# Antibody Fv variants against acid stress protein IbaG

The target was acid stress protein IbaG from Betaproteobacteria.

Target sequence (residues written without a prefix): MTAEQLRSLIAAGLPCEHLDVSGDGRHWYATVVSPAFEGKRPVQRHQMVYATLGQRLHTDEVHALSMKTLTPAEWRAQAESARG

Starting Fv (H: for heavy, L: for light, each chain numbered sequentially): VH: EVQLLESGGGLVQPGGSLRLSCAASGFISDLSAMSWVRQAPGKGLEWVSSISVFMGLTYYADSVKGRFTISRDNSKNTLYLQMNSLRAEDTAVYYCAREEYDKKYYSFTMDVWGQGTTVTVSS VL: QAVLTQPASLSASPGASASLTCTLRSGFRVSNYVIYWYQQKPGSPPQYLLRYLSDSNKQQGSGVPSRFSGSKDASANAGILLISGLQSEDEADYYCMIVDMGDRVFGGGTKLTVL

Every structure and effect described here was computed, with no lab measurement behind it.

## The CDR-L1 rim

The first step, L:S31D, placed an acid where serine had only grazed the target's P35. Per the model, binding moved neither up nor down, and the starting design remained the running best. Aspartate grazed P35 just as lightly, which suggested that its charge lay too far out to matter.

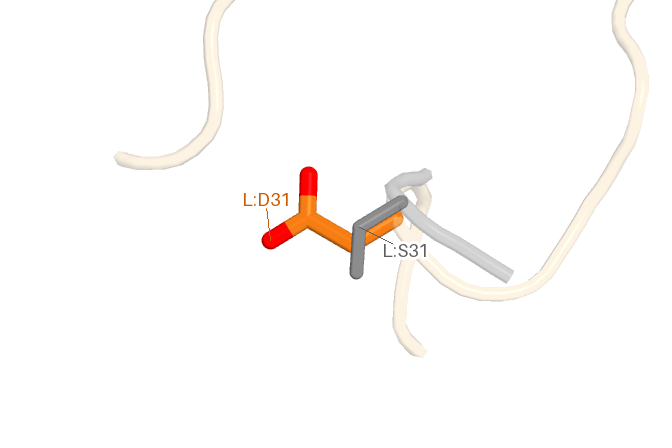
L:S31D, with the old side chain in gray and the new one in orange; target residues, blue in close-ups, were too distant to be drawn here. Here and below, any dashes link polar atoms that lie close in one sampled model; the description keeps to bonds found in a majority of the models.

L:R29W replaced an arginine that had no steady contact with the target. The predicted complex stayed about as strong as before, and the mutation was not kept. Tryptophan found no lasting partner either. Elsewhere, H:Y101 lost its packing against A11 at no evident cost.

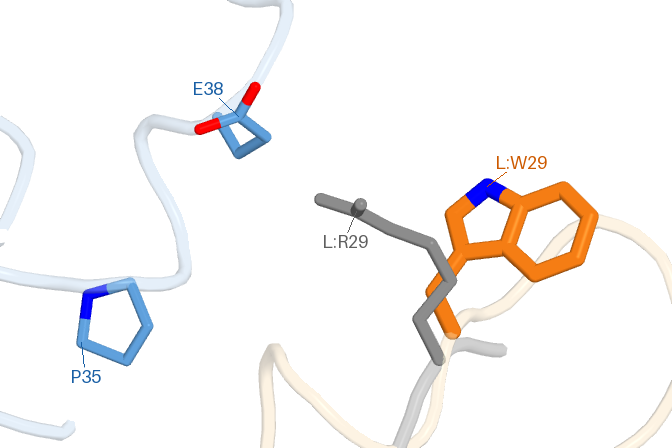
L:R29W, shown with target residues P35 and E38.

## The first helix, the following strand and the rim

L:L53F enlarged a CDR-L2 leucine that rested against E17, on a target strand. In this variant, predicted recognition of the target was poorer than in the running best, so leucine stayed. No reliable bound arrangement emerged. The rigid ring may have fitted badly in a space that suited leucine.

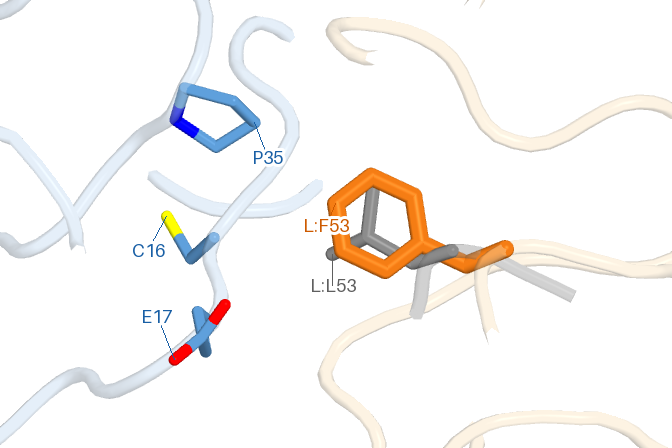
L:L53F, shown with target residues C16, E17 and P35.

H:Y101H changed a CDR-H3 tyrosine that lay against S8 and A11 on the target's first helix. Compared with the running best, this binder showed a loss of predicted affinity and was set aside. Its placement on the target was uncertain, but the smaller, more polar ring plausibly covered the helix less well.

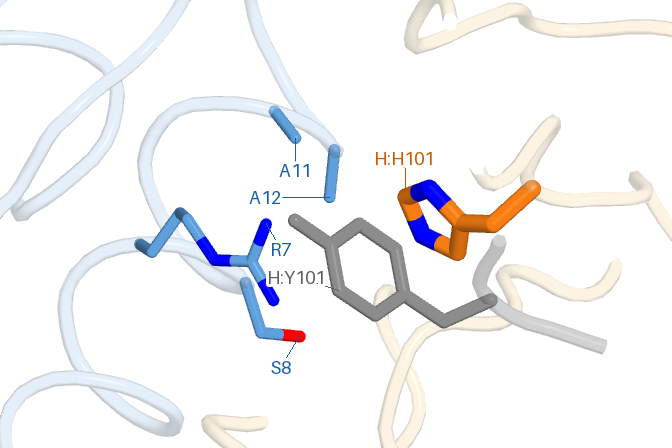
H:Y101H, shown with target residues R7, S8, A11 and A12.

H:L31Q put an amide in place of a CDR-H1 leucine that touched E4, Q5 and S8 on the same helix. Modelled binding moved downward, and leucine was retained. The variant had no dependable pose. Although those target residues are polar, leucine probably covered their carbon atoms, a job less suited to glutamine.

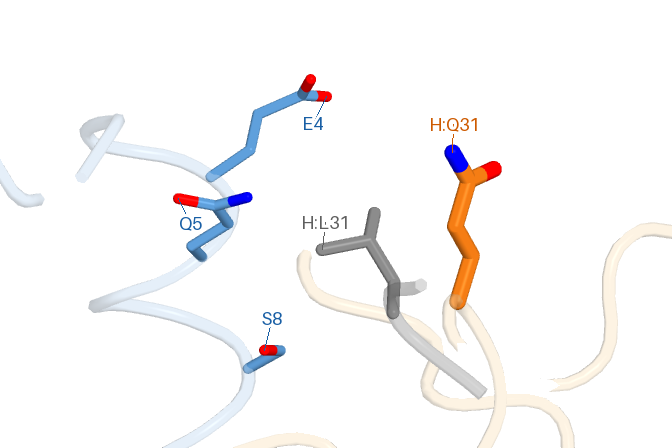
H:L31Q laid onto the earlier design's pose, with target residues E4, Q5 and S8.

H:Y101Q removed the ring that contacted S8 and A11. Owing to this mutation, the predicted complex weakened, and tyrosine again stayed. The new contacts could not be assigned with confidence. Taken with the histidine result, this suggested a need for a broad aromatic surface that hydrogen-bonding ability alone could not meet.

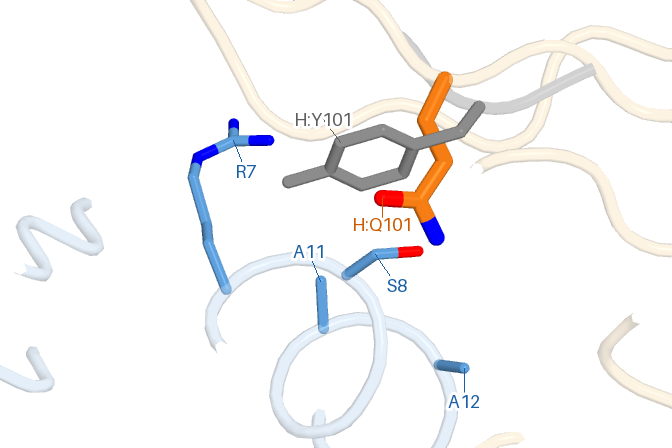
H:Y101Q, shown with target residues R7, S8, A11 and A12.

L:R29N swapped the CDR-L1 arginine, which lacked a steady target partner, for a short amide. Predicted recognition was about equal to that of the running best, which was left unchanged. Asparagine also made no lasting contact. With three very different side chains performing alike, the position appeared to lie outside the working interface.

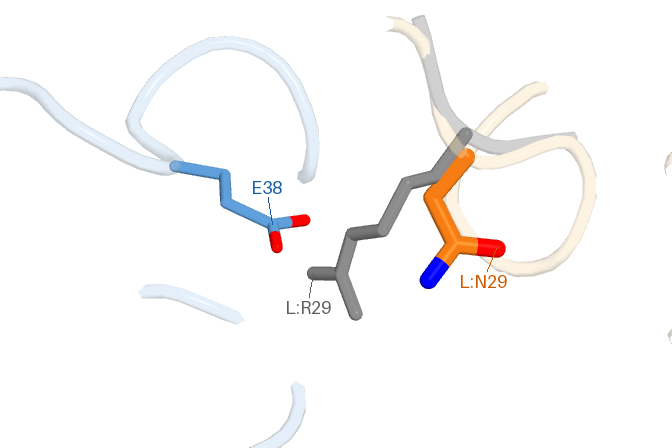
L:R29N, with the old binder laid onto the new pose and target residue E38 drawn.

L:L53K brought a positive charge to the leucine position beside E17. The binder carrying it lost predicted affinity relative to the running best and was dropped. It could not be placed reliably, so there was no evidence of a salt bridge. Since phenylalanine had also fared worse, a compact aliphatic shape seemed to matter here.

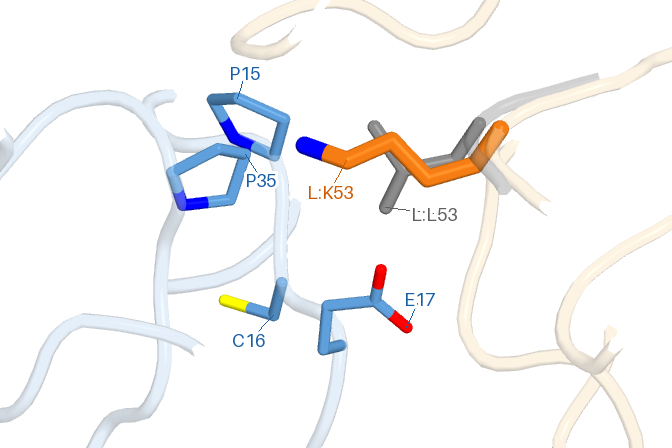
L:L53K laid onto the earlier design's pose, with target residues P15, C16, E17 and P35.

## The helix-to-strand junction

L:V34A trimmed a CDR-L1 valine that brushed P15. Per the model, binding moved sharply upward, and this variant became the running best. Alanine still only brushed P15, but L:L53 gained packing against P35 and L:M101 against M48, while H:Y101 lost A11. Removing two methyl groups probably let the light chain settle closer, so that the benefit came through other residues.

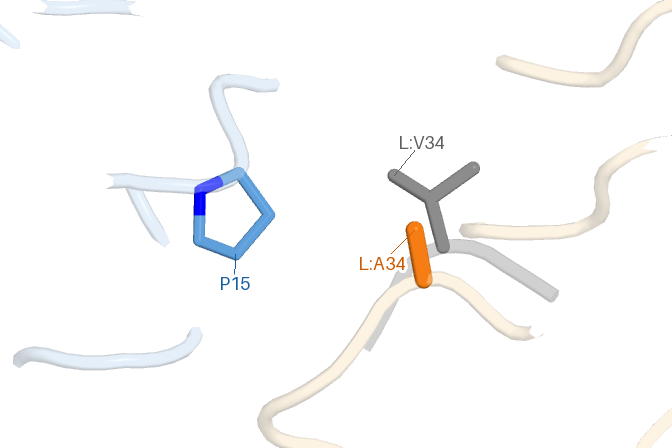
L:V34A, shown with target residue P15.

On that background, L:G102N added a side chain to a CDR-L3 glycine that skimmed A12 and G13. The predicted complex weakened greatly, so glycine was kept. No trustworthy pose remained. There may have been no room for a side chain, or the loop may have needed glycine's backbone flexibility.

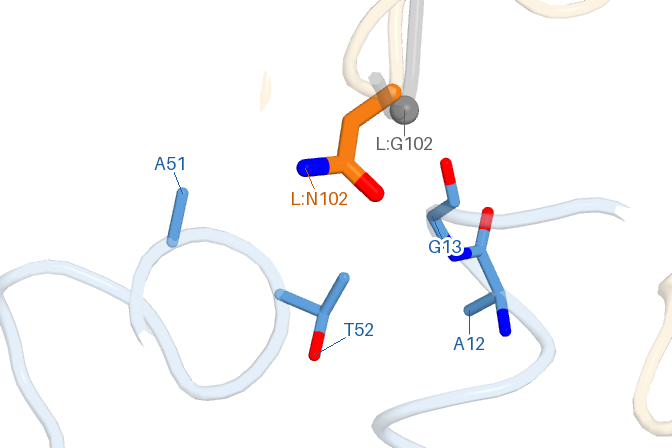
L:G102N laid onto the earlier design's pose, with target residues A12, G13, A51 and T52.

H:A33L lengthened a CDR-H1 alanine that had no consistent target contact. Predicted recognition improved, and the mutation joined L:V34A in the running best. Leucine just reached A12, and three hydrogen bonds appeared elsewhere: from the H:M55 backbone to R56, between the backbones of L:M101 and G13, and from L:R104 to the A12 backbone. The larger side chain may have filled a gap and steadied the neighboring loops.

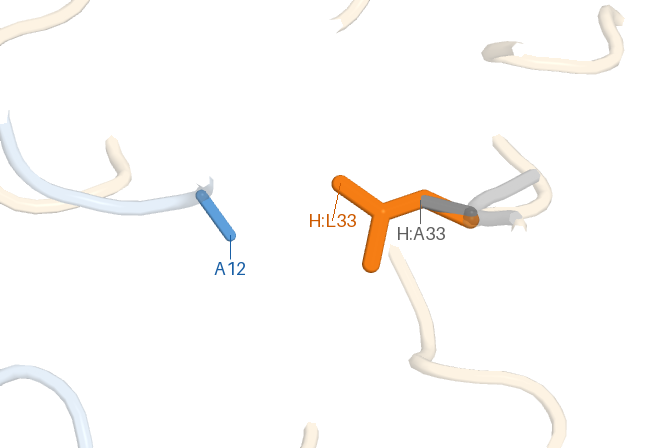
H:A33L, shown with target residue A12.

H:F108T put a small, branched residue in place of a CDR-H3 phenylalanine that spanned S8, A11 and A12. Compared with the running best, this binder showed a gain in predicted affinity and was carried forward. Threonine touched only A12, but H:L57 now packed against L9, H:Y59 hydrogen-bonded to the T52 backbone, and H:Y101 regained A11. In exchange, H:F54 lost contact with L9, and L:M101 lost its G13 bond and its packing against L14. Despite its own contacts, the bulky ring had perhaps kept the heavy chain from seating well.

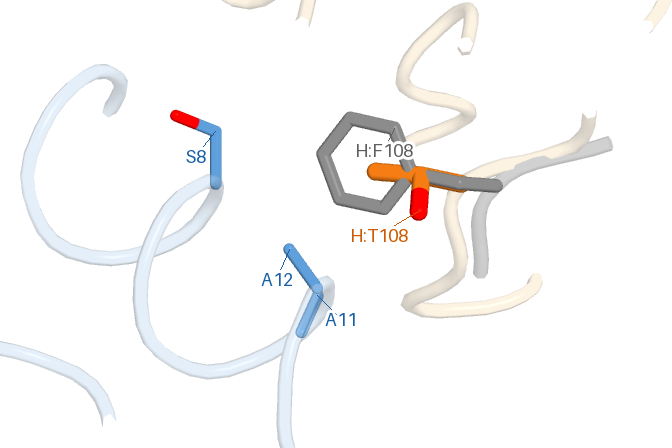
H:F108T, shown with target residues S8, A11 and A12.

## Side chains facing E17 and A11

L:S54R replaced a CDR-L2 serine that hydrogen-bonded to E17. Modelled binding moved downward relative to the running best, and serine stayed. Arginine packed against E17 and formed a salt bridge with it, but also came near the target's R76, while L:L53 lost contact with P15 and C16. Charge repulsion and disturbed packing likely outweighed the new ion pair.

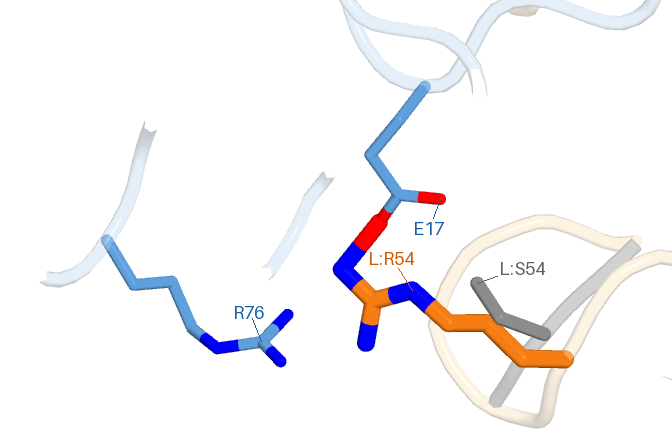
L:S54R, shown with target residues E17 and R76.

H:S107V changed a CDR-H3 serine in glancing contact with A11. Owing to this mutation, the predicted complex weakened severely, and the variant was discarded. Valine met A11 just as lightly, and L:L53 lost its packing against C16. These small differences did not explain so large a drop.

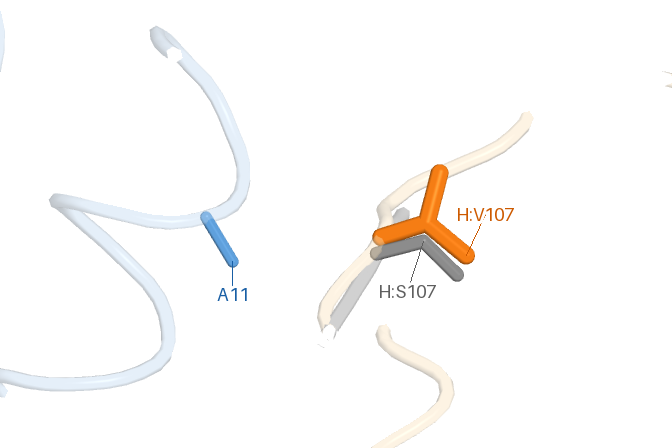
H:S107V, shown with target residue A11.

## CDR-H2 beside L9 and R56

H:M55E introduced an acid where methionine packed against the target's L9 and L57 and hydrogen-bonded through its own backbone to R56. Predicted recognition roughly equaled that of the running best, so methionine remained. Glutamate kept the backbone bond and lay against M1 and L9, with no salt bridge to R56. H:D30 lost its bond to Q5, and H:F54 its contact with M1. The new M1 contact may have offset part of those losses.

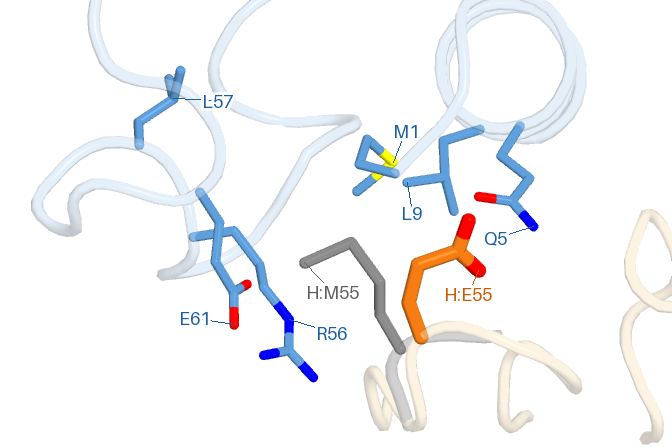
H:M55E, shown with target residues M1, Q5, L9, R56, L57 and E61.

H:M55Y put an aromatic ring in place of the same methionine, next to the target's L9, R56 and L57. This binder showed essentially no change in predicted affinity, and the running best stood. Tyrosine packed only against M1 and lacked the backbone bond, while H:L57 lost L9 and L:L53 lost C16. Both substitutions suggested that methionine's particular contacts were dispensable.

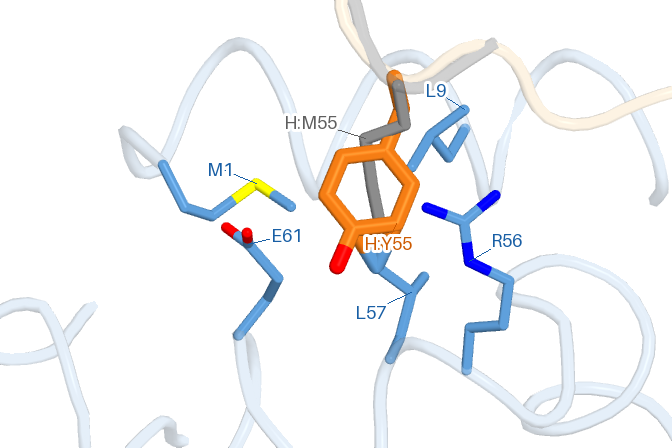
H:M55Y, shown with target residues M1, L9, R56, L57 and E61.

## The whole interface

The best design overall was L:V34A+H:A33L+H:F108T. It was predicted to bind far better than the start, with a confidently modelled interface.

Final Fv: VH: EVQLLESGGGLVQPGGSLRLSCAASGFISDLSLMSWVRQAPGKGLEWVSSISVFMGLTYYADSVKGRFTISRDNSKNTLYLQMNSLRAEDTAVYYCAREEYDKKYYSTTMDVWGQGTTVTVSS VL: QAVLTQPASLSASPGASASLTCTLRSGFRVSNYAIYWYQQKPGSPPQYLLRYLSDSNKQQGSGVPSRFSGSKDASANAGILLISGLQSEDEADYYCMIVDMGDRVFGGGTKLTVL

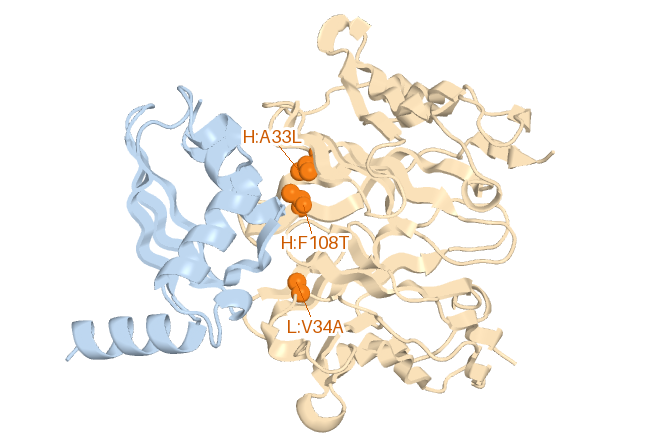
The final complex, with the target in pale blue, the binder in pale orange and the side chains that differ from the start as orange spheres.

The predictions favored nonpolar and aromatic cover over the target's first helix and following strand. The best-supported choices were leucine at H:31 against E4, Q5 and S8, tyrosine at H:101 against R7, S8 and A11, and leucine at L:53 against P15 to E17 and P35. A small hydrogen-bonding serine at L:54 suited E17. H:Y106 lay along C16 to L19, and H:L57 against L9, L53 and R56, though neither was varied.

Around A11 to P15, the predictions favored careful sizing: alanine at L:34, threonine at H:108, glycine at L:102 and serine at H:107, with a longer leucine at H:33 to reach A12. Positions L:29, L:31 and H:55 tolerated the replacements tried, without gain. The changes to avoid, per the model, were added bulk at L:102 or H:107, more polar replacements at H:31 or H:101, a ring or positive charge at L:53, and an arginine that reached E17 only by also approaching R76.